Minibinder design against a Pseudoalteromonas Abi family protein

The target was an Abi family protein from Pseudoalteromonas, or possibly one domain of it. Its site was mostly helical, with leucine, isoleucine and aromatic side chains lying among charged residues.

Target sequence: MQFPKAPITFAKQVDLLEERGLVINDKEAAAFYLSHINYYRLGTYWWSFFEDHQNHTFKSGTTFEQVLNLYSFDRELRLLLLDAIERIEVSLRTQWAYHLAKKHGSHAHLNPTAFTSKFSHNDFVSNICAEIQRTSDTNIKKQNYKYNEKTPAIWIVAEVMSFGWLSRSYAKPLGSNLDFRL

Starting minibinder, 64 residues: DEEEIRKRVFYRYLYRYFGRDIFRNPRLYRRIIERMARHSHPQVRILGRQLLREFDEGRFPFRR

Predicted complex (target, then binder):
Amino acid sequence: MQFPKAPITFAKQVDLLEERGLVINDKEAAAFYLSHINYYRLGTYWWSFFEDHQNHTFKSGTTFEQVLNLYSFDRELRLLLLDAIERIEVSLRTQWAYHLAKKHGSHAHLNPTAFTSKFSHNDFVSNICAEIQRTSDTNIKKQNYKYNEKTPAIWIVAEVMSFGWLSRSYAKPLGSNLDFRL
Amino acid sequence: DEEEIRKRVFYRYLYRYFGRDIFRNPRLYRRIIERMARHSHPQVRILGRQLLREFDEGRFPFRR
């Protein structure tokens, strides 16, 4: 009913990996990494290096450094791509607000003729109003109060819009007109 | 092999974060792999340089 459980030390984890065929050139360093990364988290990465997935034996010559490099590669790649996504959003919100305001004025988002006929403009405006109500940013609420307007100006609205609505409100596909600095 | 594992991880994240739009935006794709090619992590850098060579040689699997 209960599993027999004895916590294994980081040094024992190193020994276990070596018994399975992992080459560990610096056991003290390996124990240090296991103490900060978690055995089971690293396990998702060393799985790719098994020769025998049933008995958990590693392909000949597999090193602990190779496992760590895959882990850190995954982490660094994820960070790079998340940064790229953030830069795309900021740039797109800026360009959207600028071009609409230049052509249709500070409240261009309220003008249905600024958008294609296939765009669900009524739902869009309703979502903007809901997002403004939900925001905790008092500067946005003060701006709306001060001018007794239905919404703030478009450059403030751009900051609270969901990315999905922003993407759908463009005349072109999102990815076809973007030039990003990474 | 290790190189294929890393390449598969990269494409999985591209799909996850950008969906299909990355495959219609070669300029964005190229800027991402350029940054990879200058990355401090050796394996990110190696893959970035490989993909950049392939892209500049017209061998990009994402052409639409």

All structures and binding effects here were computed and would need experimental confirmation. Each variant was built on, and compared with, the best design so far, called the incumbent. Swaps were always in the binder.

1. Against the target, the Gln43Leu variant was predicted to perform better than the starting design. In binder helix 3, Gln43 had only grazed target Phe73, whereas leucine packed against target Asn69. A less polar side chain probably settled more readily on this surface. The variant became the incumbent.

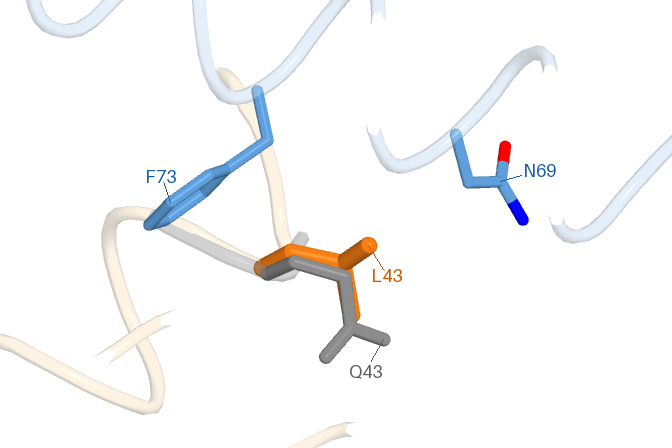
Gln43Leu beside target Asn69 and Phe73, with the old side chain gray, the new one orange and target residues blue. Dashes in these pictures mark polar contacts in a single prediction; the text goes by what most predictions agree on, which may be fewer bonds.

2. Modeling suggested that, upon Arg31Ala, the binder retained about the same affinity. Arg31 in helix 2 had brushed target Phe180, Arg181 and Leu182, and alanine rested on that same leucine. The long side chain apparently contributed little, and the incumbent stayed.

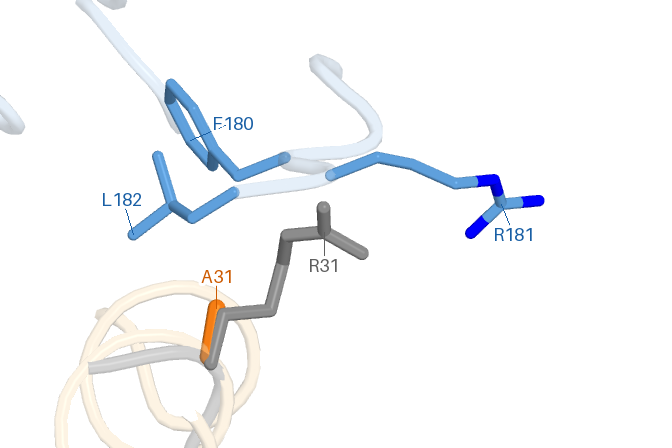
Arg31Ala beside target Phe180, Arg181 and Leu182.

3. In the Arg31Met and Arg35Phe variant, predicted recognition of the target was far poorer than in the incumbent. Within helix 2, Met31 lay against target Phe180, while position 35 traded a salt bridge with target Asp83 for contact with target Ala84. The binder shifted, losing the hydrogen bond from Glu2 to target Gln66 and the packing of Phe18 on target Ile88. Neither swap could be blamed alone, and both were dropped.

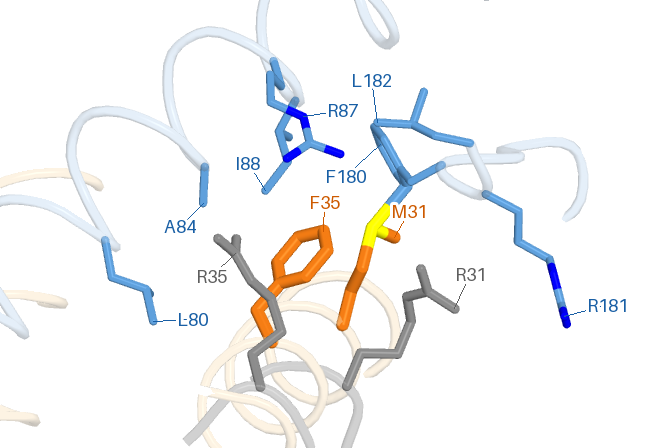
Arg31Met and Arg35Phe among target residues including Ala84, Arg87 and Phe180.

4. In the Arg6Tyr and Tyr13Ser variant, the binder's modeled hold on the target was stronger. In helix 1, Tyr6 kept the arginine's contact with target Phe73, and also packed against target Leu70 and hydrogen-bonded to its backbone. Ser13 gave up the tyrosine's contacts with target Arg78 and Leu81 but preserved a hydrogen bond to target Asp74. Binder Ile5 and Val9 gained packing, suggesting a better seated helix, although Glu2 and His41 lost some. Both swaps were carried forward, their separate effects unknown.

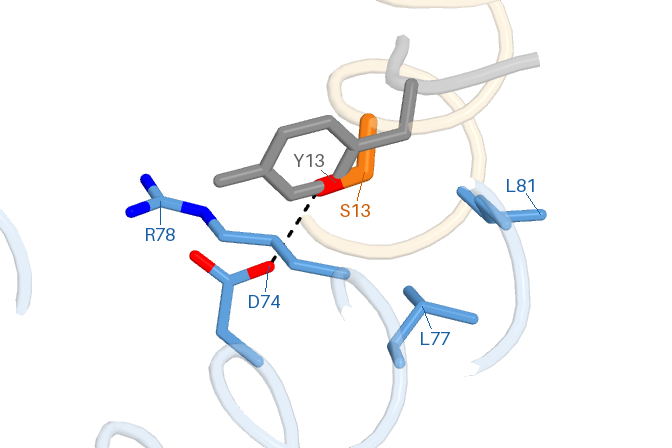
Tyr13Ser beside target Asp74, Leu77, Arg78 and Leu81.

5. The Ile46Ala variant was predicted to be about as good a binder as the incumbent. This helix 3 position had no steady contact with the target before or after, which probably explained the tolerance. The swap was not kept.

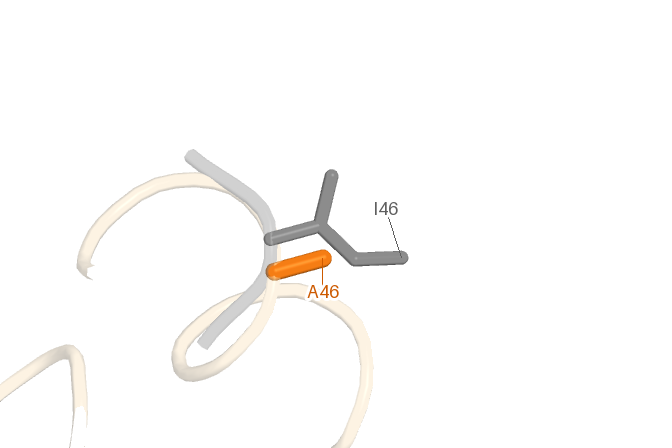
Ile46Ala, with no target residue near enough to draw.

6. Against the target, the Leu14Tyr and Arg35Trp variant performed better than the incumbent in the predictions. Arg35 had formed a salt bridge with target Asp83 but also sat near the like charge of target Arg87. Tryptophan spread across both, along with target Leu80, Ala84 and Leu182. In helix 1, Tyr14 only skimmed target Leu81, where leucine had packed. Binder Phe18, Arg20 and Ile22 gained contacts with target Ala84, Phe163 and Tyr170, respectively. The broad, neutral tryptophan ring plausibly added packing and relieved repulsion, but neither swap was tested alone. Both entered the incumbent.

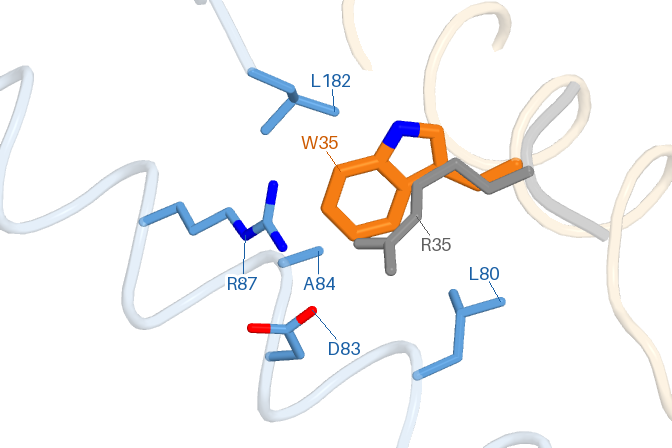
Arg35Trp beside target Leu80, Asp83, Ala84, Arg87 and Leu182.

7. Modeling suggested that, upon His41Trp, the binder lost affinity. The loop histidine had hydrogen-bonded to target Ser72 and leaned on target Glu76. The binder moved, placing tryptophan against target Arg78, Leu81, Leu82 and Ile85 and breaking the Tyr6 hydrogen bond. The larger ring may have fitted the original spot poorly, and it was discarded.

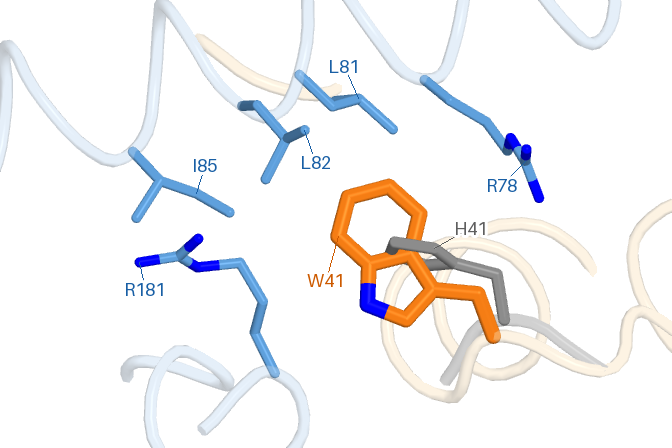
His41Trp near target Arg78, Leu81, Leu82 and Ile85, with the old binder laid onto the new pose.

8. In the Tyr17Asp and Ile22Leu variant, computed recognition was far poorer than in the incumbent. Tyr17 in helix 1 had covered target Arg78, Leu81, Leu82 and Ile85, while Ile22 in the following loop had met target Leu92, Ser167, Tyr170 and Leu178. The variant could not be placed reliably, so its contacts were unknown. A short, charged aspartate probably suited the largely nonpolar patch badly, though Leu22 may have contributed. Neither swap was kept.

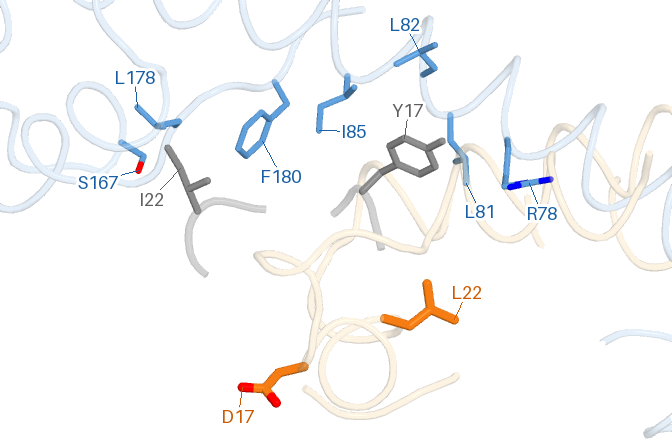
Tyr17Asp and Ile22Leu laid onto the earlier pose, near target residues including Leu81, Ile85, Ser167 and Leu178.

9. In the Phe18Val and Val44Ile variant, the binder's predicted hold was much weaker. Phe18 in helix 1 had spanned target Leu81, Ala84, Ile85 and Ile88, of which valine reached only Ile85. Binder Ile22 and Trp35 also lost packing. In helix 3, Ile44 kept target Phe73 and added target Glu76. Loss of the ring seemed the likelier cause, though it was not isolated, and the incumbent stood.

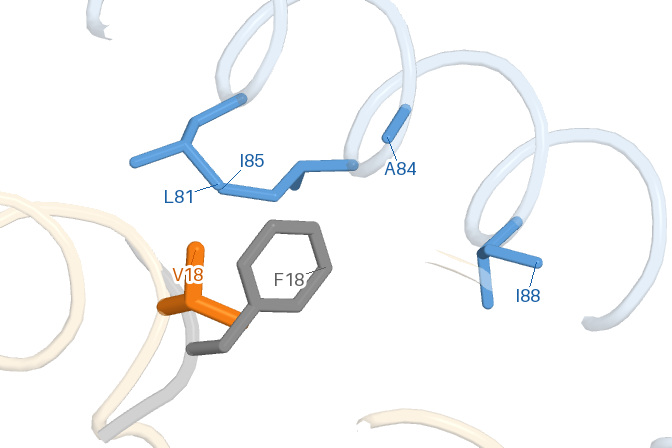
Phe18Val beside target Leu81, Ala84, Ile85 and Ile88.

10. The Glu3Phe and Tyr17Arg variant was predicted to be a far worse binder than the incumbent. Position 3 in helix 1 made no lasting target contact in either form. Arg17 still touched target Leu81 and Ile85 but brought a positive charge close to target Arg78, and binder Phe18, Arg20 and Ile22 lost contacts. Repulsion and reduced packing were plausible causes, although an effect of Phe3 was not excluded. Both swaps were dropped.

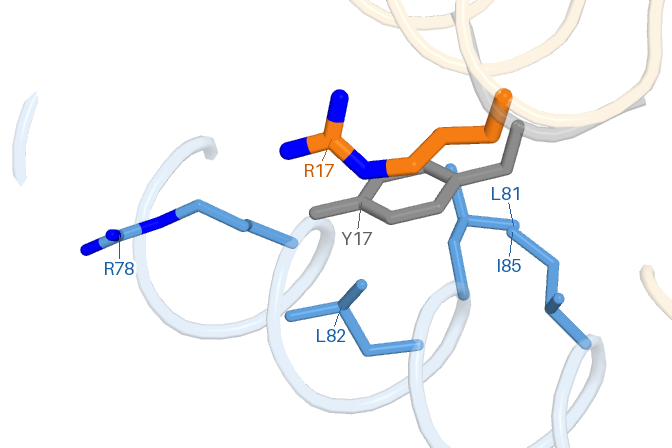
Tyr17Arg beside target Arg78, Leu81, Leu82 and Ile85.

11. Against the target, the Ile5Phe variant was expected to perform worse than the incumbent. Ile5 in helix 1 had nestled against target Ser48, Phe49 and Leu70. Phenylalanine lost target Phe49, and binder Val9 lost target Leu70. Despite new contacts elsewhere, the ring seemed to fit less well than the branched chain, so isoleucine stayed.

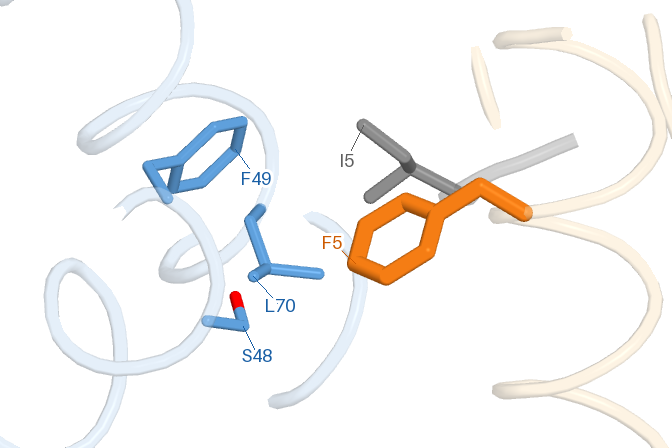
Ile5Phe beside target Ser48, Phe49 and Leu70.

12. Modeling suggested that Leu43Tyr left affinity about unchanged. Tyrosine kept the leucine's packing on target Asn69 and Phe73 and added a hydrogen bond to the former, while binder Trp35 lost target Asp83. The new bond may merely have replaced one to water. Leucine was retained.

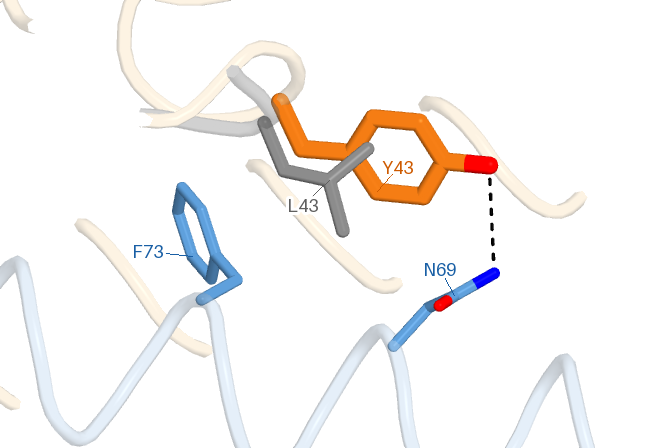
Leu43Tyr beside target Asn69 and Phe73.

13. In the Glu2Lys and Val9Ala variant, predicted recognition was poorer than in the incumbent. In helix 1, Lys2 packed against target Gln66, which glutamate had scarcely reached. Val9 had sat on target Leu70, Phe73 and Asp74, whereas alanine made only glancing contacts, and the binder's Tyr6 hydrogen bond disappeared. An underfilled position 9 was a likely cause, though the charge reversal could also have mattered. Neither swap advanced.

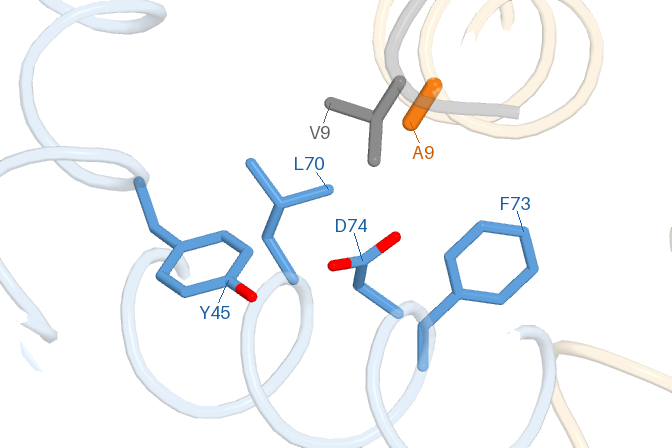
Val9Ala beside target Tyr45, Leu70, Phe73 and Asp74.

14. In the Phe10Tyr and Ile22Phe variant, the binder's computed hold was much weaker. Tyr10 in helix 1 kept target Leu77 and added target Phe73, but Phe22 retained only target Ser167, losing Leu92, Tyr170 and Leu178. Binder Phe18, Arg20 and Trp35 also lost contacts. The rigid ring may have unsettled the loop, or the Tyr10 hydroxyl may have been costly to bury. Both were discarded.

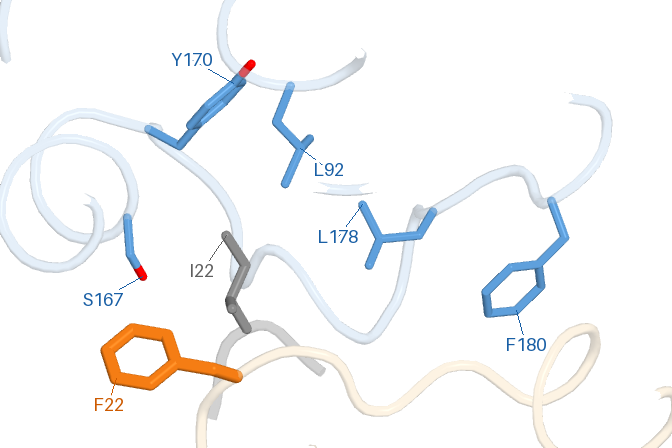
Ile22Phe beside target Leu92, Ser167, Tyr170, Leu178 and Phe180.

15. The Phe18Tyr and Leu28Phe variant was modeled as a far worse binder than the incumbent. Phe28 in helix 2 met target Ile88 and Phe180 just as leucine had, but Tyr18 no longer held any steady target contact. Its hydroxyl probably clashed with the nonpolar patch that phenylalanine had filled, although the added bulk at 28 was not ruled out. The incumbent remained.

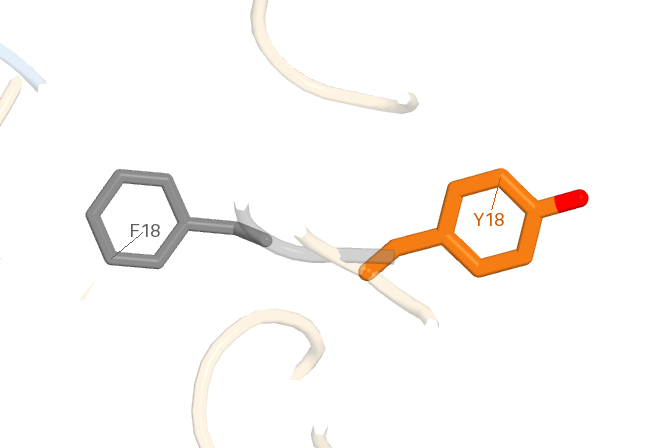
Phe18Tyr, with the old binder laid onto the new pose and no target residue near enough to draw.

16. Against the target, the His41Ile variant was predicted to perform worse than the incumbent. Isoleucine kept contact with target Glu76 but could not hydrogen-bond to target Ser72, and binder Tyr17 and Leu43 lost some packing. A nonpolar side chain perhaps suited this polar spot poorly. The swap was dropped.

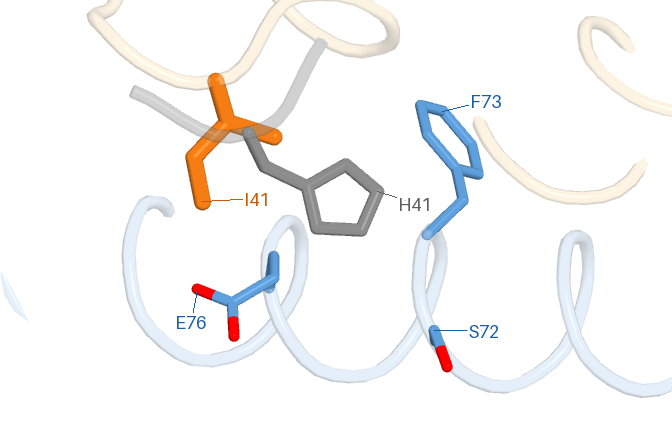
His41Ile beside target Ser72, Phe73 and Glu76.

17. Modeling suggested that, with His41Asn and Leu47Ile, the binder roughly retained its affinity. Ile47 in helix 3 touched target Phe73 as leucine had. Asn41 kept target Glu76 but lost the bond to target Ser72. Unless Ile47 compensated, modest size and polarity seemed to matter more at 41 than that particular bond. The incumbent was unchanged.

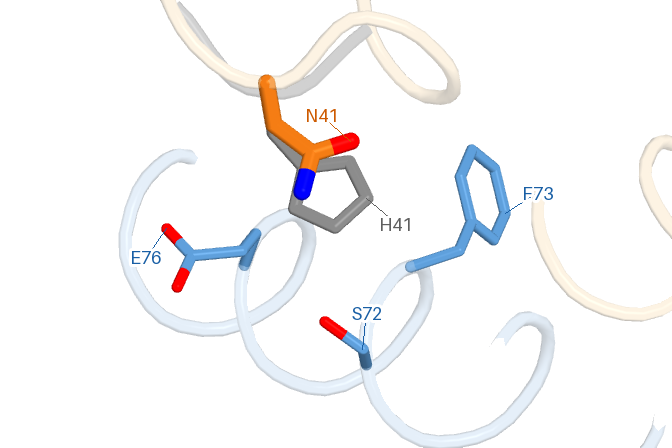
His41Asn beside target Ser72, Phe73 and Glu76.

The best design was variant 6, which carried Arg6Tyr, Tyr13Ser, Leu14Tyr, Arg35Trp and Gln43Leu. It was predicted to bind far better than the start, and its interface was modeled with confidence.

Final sequence: DEEEIYKRVFYRSYYRYFGRDIFRNPRLYRRIIEWMARHSHPLVRILGRQLLREFDEGRFPFRR

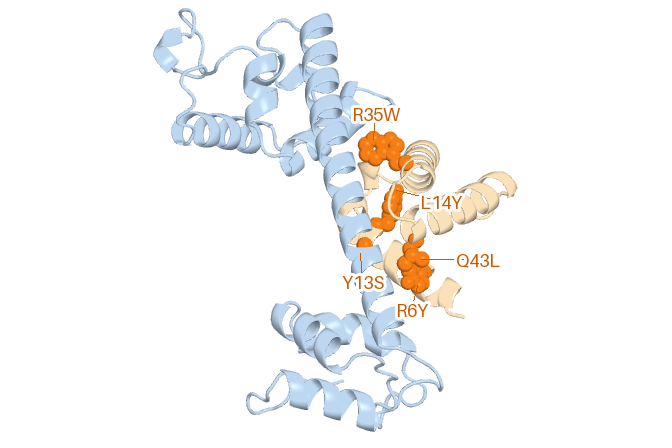
The whole final complex, with the target pale blue, the binder pale orange and side chains that differ from the start as orange spheres.

Overall, the predictions favored closely fitted nonpolar packing along the target's helical surface. Binder Ile5, Tyr6 and Val9 gathered around target Leu70, with leucine or tyrosine at binder position 43 against target Asn69 and Phe73. Farther along, they favored binder Tyr17 and Phe18 over target Leu81 and Ile85, a branched Ile22 in the loop, and a broad Trp35 across target Asp83 and Arg87. Modest polar side chains suited binder positions 13 and 41, while 31 and 46 tolerated alanine. The predictions disfavored phenylalanine at 5 and tryptophan or isoleucine at 41. On the less certain evidence of paired swaps, they also argued against charge at 17, a smaller or hydroxyl-bearing side chain at 18, a ring at 22 and alanine at 9.